The target was a bacterial virulence factor domain-containing protein.

Target sequence: MLYDRASCNHLNSRDTDLMAEYQILSWHEIPAQIRVKDDEGRVQFELSPRFQEKIDEEAMKRGLAGSDEYLEGWKWGKKVQREGSAKEVAEALRQELEAAFEQ

Starting binder sequence: ESLEARVDAILSAFEDPGNSDYLYVRANLKEAYRVVMEEIKGVLSPKYRFRFLRPFGRIIQDVEDDEDAAEYAFDRLRKATRKILKDAEKEKNQ

Computed backbone of the complex, before any changes:
């Protein structure tokens, strides 16, 4: 059954409207921090230290310490909408990014 | 003079406590970055030079993204760099 309108008449439709907006702070393509907000609040945190360690290593390999190019590499990514509360989206995104680093 | 004192003097030279306009603070943070990184070049080991990049990159990007971050940016930067420099000075003095 594609959709059952009878099940839509239950009381609390607010649960189906939970959307969060997230951004990832990255240096070039290496993520470092996540921030997520919904209509109730926001969550911001750093990923595990290995991400920052990789950023440092790449910047030094490229000779960018002290250069404007190093600073220009830092960007907050595009705002992305994702279903769930800010806390739920933040934890899911953390797990996804940490797992992707392993690959 | 300790490297901490030299870096603090550089940051103080670029800080204007009477002007928290975010465009002004952003430009001064970028200039402070260039001067500090040149000052520590050849003095700090690569390990501590890597650590030194972190606060500059993150704090400057926060100011570019959020005007309200400008008011405390130099304070945040000073606290972060002091910690790194104290750890580095202890290691050199053993």

All structures and binding effects described here were predicted by computation, and none was measured.

## Candidate 1: L53Q

L53Q, in helix 3 of the binder, gave a far better predicted binder. Like leucine, glutamine rested against target A65 and Y70, but a backbone hydrogen bond to Y70 gave way to a bond with the backbone of target G66. An amide that could reach this loop probably helped, although contacts also shifted elsewhere, including a new hydrogen bond from binder D62 to target W76. This candidate became the working design.

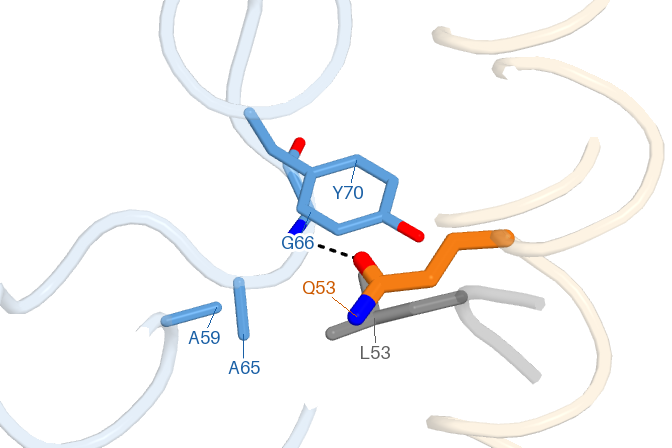
L53Q, with the old side chain in gray, the new one in orange, and target A59, A65, G66 and Y70 in blue. Dashes in these pictures mark polar contacts in a single prediction; some don't hold up in repeat predictions, and the text doesn't count them.

## Candidate 2: D62Y

With D62Y in helix 3, predicted binding was weaker. Aspartate had hydrogen-bonded to target W76, whereas tyrosine lay against that ring and bonded to target Q33. The added packing apparently did not repay the loss of the small, charged partner for W76, and aspartate was retained.

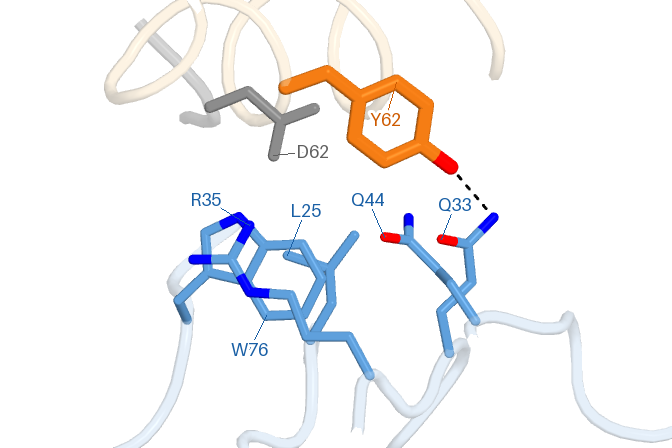
D62Y beside target Q33, R35 and W76.

## Candidate 3: R34Q

The helix 2 mutation R34Q ranked far worse and was discarded. Arginine had formed a salt bridge with target D68, and with neutral glutamine the binder could not be placed reliably on the target. This suggested that the charge pair helped to anchor helix 2.

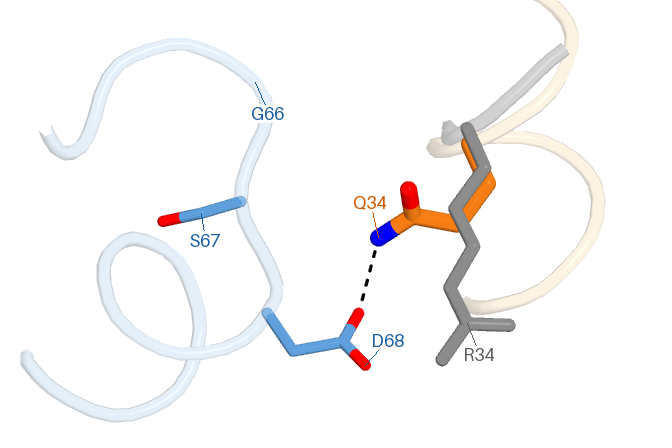
R34Q near target G66, S67 and D68.

## Candidate 4: G57W

Predicted affinity was much lower after G57W in helix 3. Glycine had only grazed target L71 and W74, and tryptophan yielded no dependable model of the complex. There was probably no room for a large ring where the helix passed these residues, so glycine stayed.

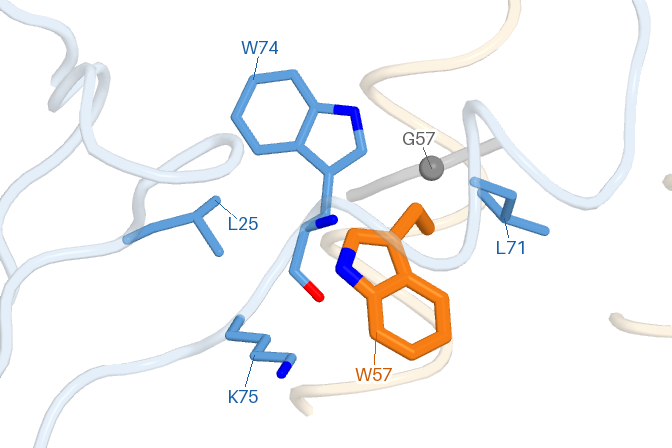
G57W with target L25, L71, W74 and K75.

## Candidate 5: F50N

F50N, in helix 3, outperformed the working design in silico and was adopted. Phenylalanine had contacted target M60 and A65, while asparagine sat against target D56 and M60. A smaller, polar side chain may have suited the surroundings of the charged aspartate, though no new hydrogen bond appeared.

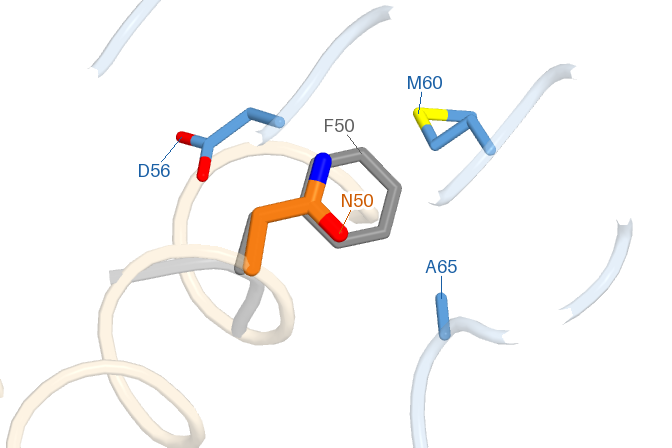
F50N beside target D56, M60 and A65.

## Candidate 6: Y33H

Y33H in helix 2 made a much poorer predicted binder and was rejected. Histidine still touched target G66, S67 and L71 but lacked tyrosine's hydrogen bonds to the backbone of the first two. Binder R58 and D62 also lost their contacts with target W74 and W76, respectively. The cost could have come from the missing bonds or from covering the loop with a smaller, more polar ring.

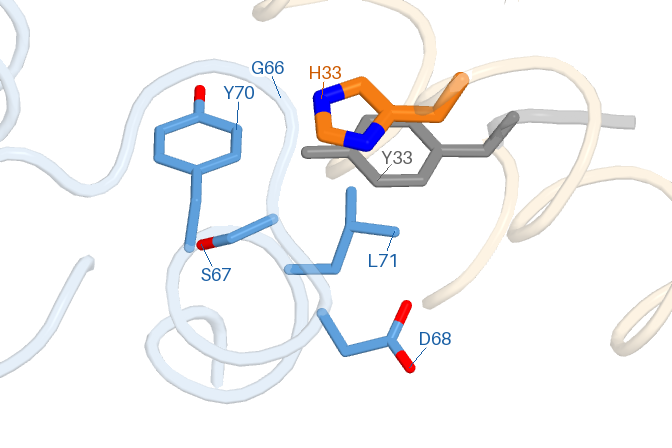
Y33H with target G66, S67, Y70 and L71.

## Candidate 7: M37Y

The candidate carrying M37Y in helix 2 ranked worse. Methionine had scarcely reached target G66, and tyrosine made fuller contact with both A65 and G66. However, binder Y33 lost its bond to target S67, and binder N50 parted from target M60. The bulky ring seemed to unsettle other contacts, and methionine was kept.

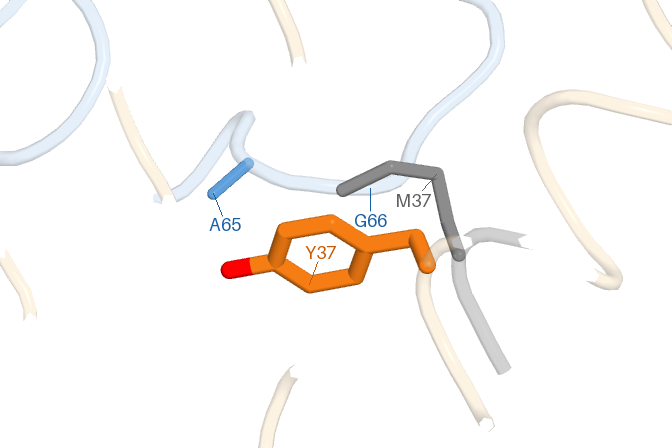
M37Y next to target A65 and G66.

## Candidate 8: R54L

Predicted binding was far weaker with R54L in helix 3. Arginine had lain against target Q52 and formed a salt bridge with target D56. Leucine offered nothing to pair with these polar groups, which plausibly explained why no convincing bound arrangement emerged. The working design was unchanged.

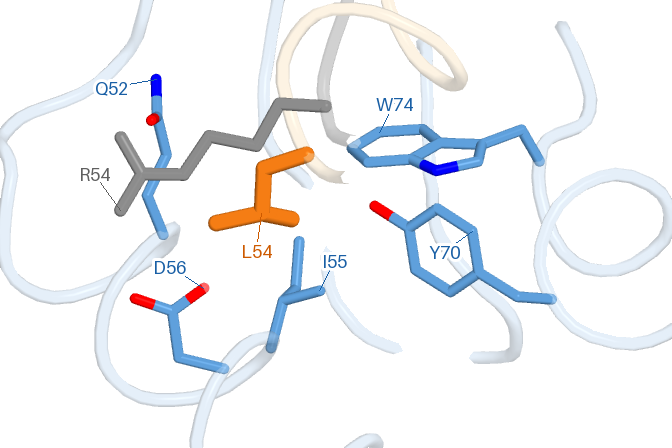
R54L among target Q52, D56, Y70 and W74.

## Candidate 9: Q53V

Q53V in helix 3 underperformed by a wide margin in silico, leaving the binder's placement uncertain. Glutamine had contacted target A65 and Y70 and bonded to the G66 backbone. Valine lacked the amide and was shorter than even the original leucine, so both reach and polarity probably mattered. Glutamine remained.

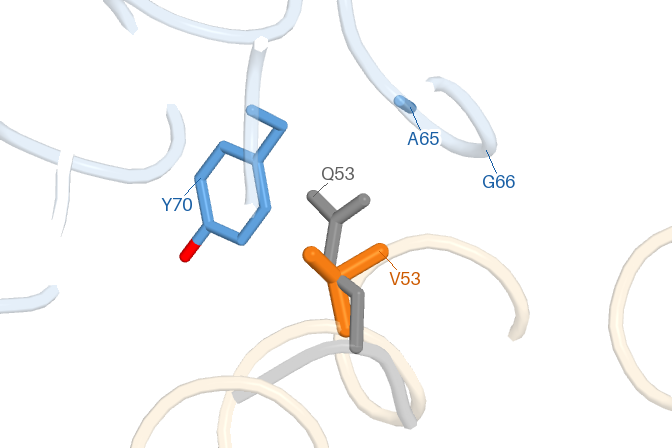
Q53V near target A65, G66 and Y70.

## Candidate 10: K30L+R34H

The helix 2 pair K30L+R34H ranked far worse, gave no trustworthy complex and was dropped. Binder K30 had only brushed target L71, whereas binder R34 had held the salt bridge to target D68. Given the R34Q result, loss of that bridge was the likelier cause, but the effect of K30L was not isolated.

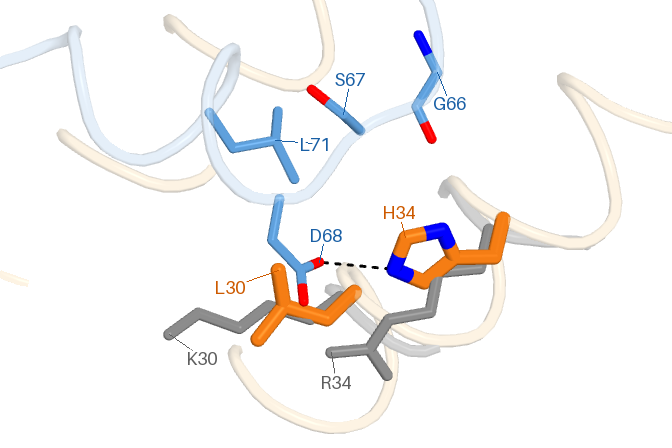
K30L+R34H with target G66, S67, D68 and L71.

## Candidate 11: Q61A

Predicted affinity was much higher with Q61A in helix 3, and the mutation entered the working design. Glutamine had stretched across target W74, K75 and W76, while alanine touched only W74. The contacts alone did not explain the gain. A small side chain with a strong preference for helices may simply have fitted more easily against this target strand.

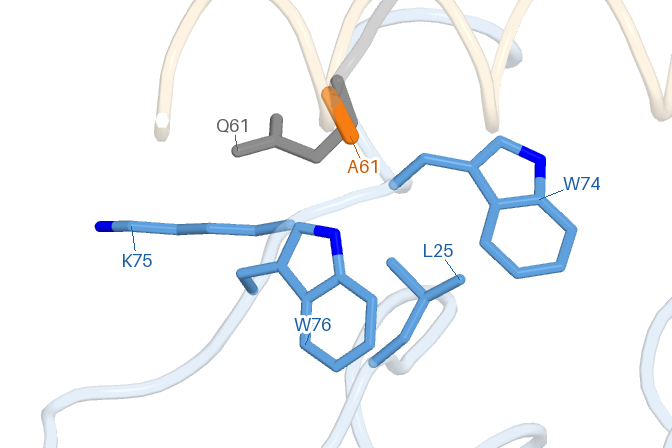
Q61A beside target L25, W74, K75 and W76.

## Candidate 12: M37R

M37R in helix 2 left predicted binding about the same. Where methionine had rested on target G66, arginine bonded to its backbone and formed a salt bridge with target D68. Meanwhile, binder Y33 lost its own bond to G66, and binder N50 and I60 lost contact with target D56 and L71, respectively. Gains and losses appeared to cancel, and the mutation was not kept.

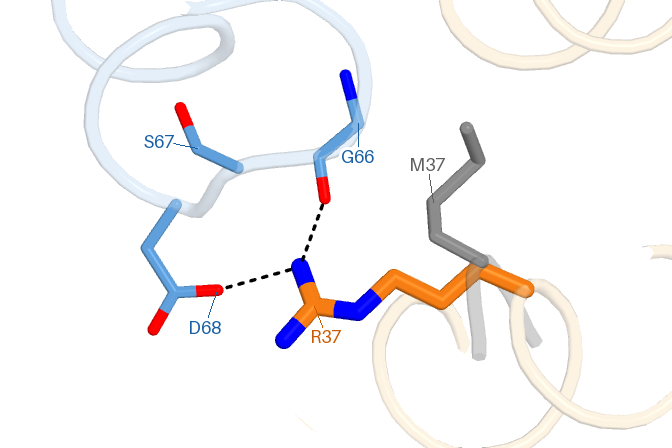
M37R near target G66, S67 and D68.

## Candidate 13: Y33F+R58I

Y33F+R58I, spanning helices 2 and 3, produced a better predicted binder, and both mutations were carried forward. Phenylalanine preserved the packing on target G66, S67 and L71 without tyrosine's hydrogen bonds. Isoleucine stayed against target L25 and W74 but gave up arginine's salt bridge to target E46 and hydrogen bond to target Q52.

Neither mutation could be credited alone. Together they suggested that nonpolar packing sufficed at both sites, perhaps because polar groups must shed water to bind. They also implied that Y33H had suffered more from the character of its ring than from the missing hydroxyl.

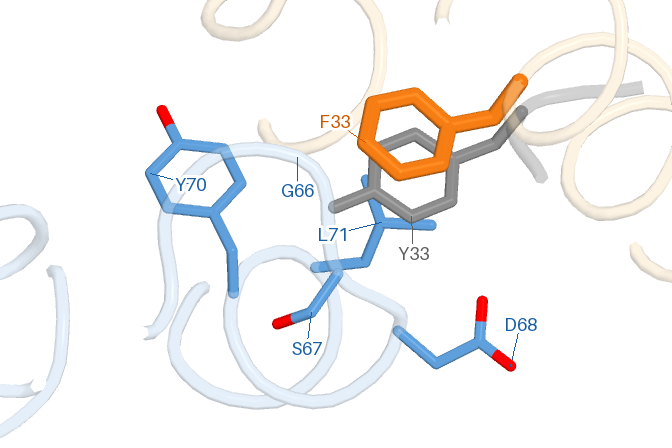
Y33F with target G66, S67, Y70 and L71.

## Candidate 14: R51K

The helix 3 mutation R51K ranked about level with the working design. Arginine and lysine carried the same charge, and each made only marginal contact with target D56, consistent with a peripheral position. Arginine was left in place.

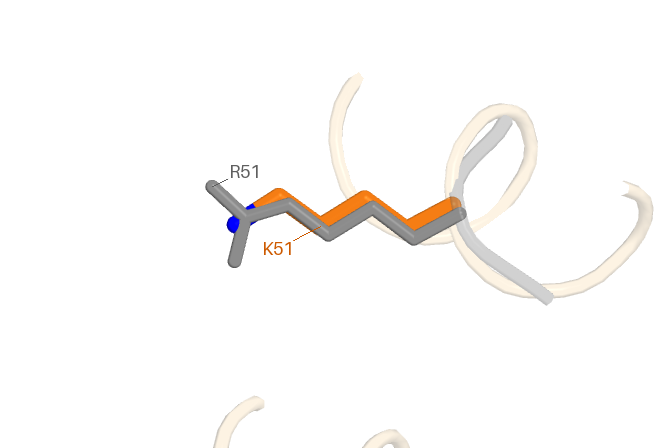
R51K, with no target residue near enough to be drawn.

## Candidate 15: A61R

With A61R in helix 3, predicted affinity was lower. Alanine had touched only target W74, whereas arginine also reached target L25 and K75 and bonded to the backbone of L71 and W74. Binder D65, however, lost its hydrogen bond to target Q23. As with glutamine, fitting a long polar side chain here seemed to cost more than its contacts returned, so alanine stayed.

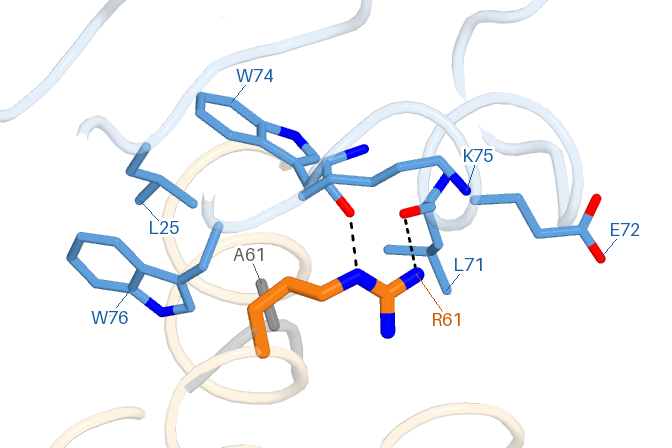
A61R among target L25, L71, W74 and K75.

## Candidate 16: G57F

G57F in helix 3 gave a far poorer predicted binder and was set aside. Glycine had made only glancing contact with target L71 and W74, and phenylalanine, like tryptophan, left the complex without a reliable geometry. The sparse contacts here probably marked a tight approach with no space for a ring.

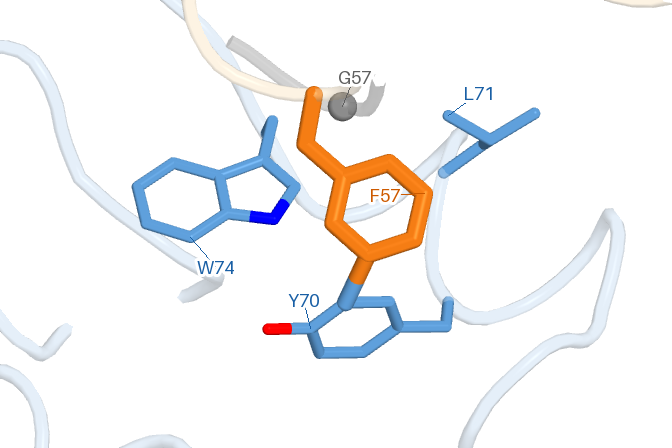
G57F beside target Y70, L71 and W74.

## The resulting design

The best design overall was candidate 13, which carried Y33F+F50N+L53Q+R58I+Q61A. It ranked far better than the starting binder, and its interface was predicted with confidence.

Final binder sequence: ESLEARVDAILSAFEDPGNSDYLYVRANLKEAFRVVMEEIKGVLSPKYRNRFQRPFGIIIADVEDDEDAAEYAFDRLRKATRKILKDAEKEKNQ

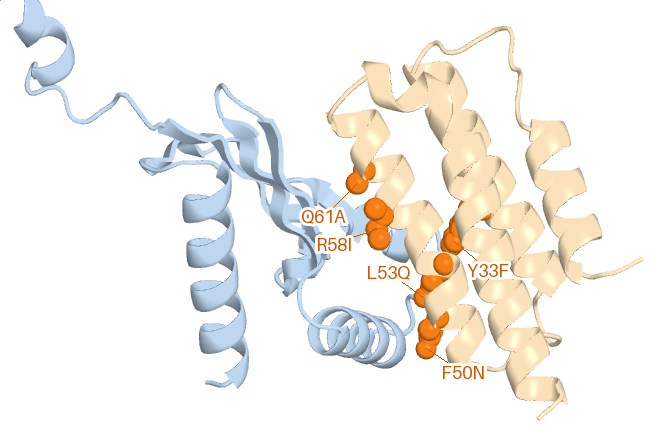
The final complex, with the target in pale blue, the binder in pale orange and the mutated side chains as orange spheres.

The predictions favored arginines at binder positions 34 and 54, paired with target D68 and D56. Along the target loop from A65 to S67, they favored glutamine at binder position 53 and a phenylalanine or tyrosine ring at 33. Nearby, asparagine was preferred to phenylalanine at 50.

Around target L25, L71 and W74, the favored binder surface was compact and nonpolar, with glycine at 57, alanine at 61 and isoleucine at 58, the last tested only alongside Y33F. Aspartate at 62 supplied a hydrogen bond to target W76. Binder I60 contacted target L71, and binder D65 engaged target Q23, R35 and W76, although neither position was varied.

The predictions disfavored removing either salt-bridging arginine, as well as placing aromatic rings at binder position 57, histidine at 33, valine at 53, tyrosine at 37 or 62, or long polar side chains at 61. Larger side chains that added contacts while displacing others brought no gain in predicted affinity.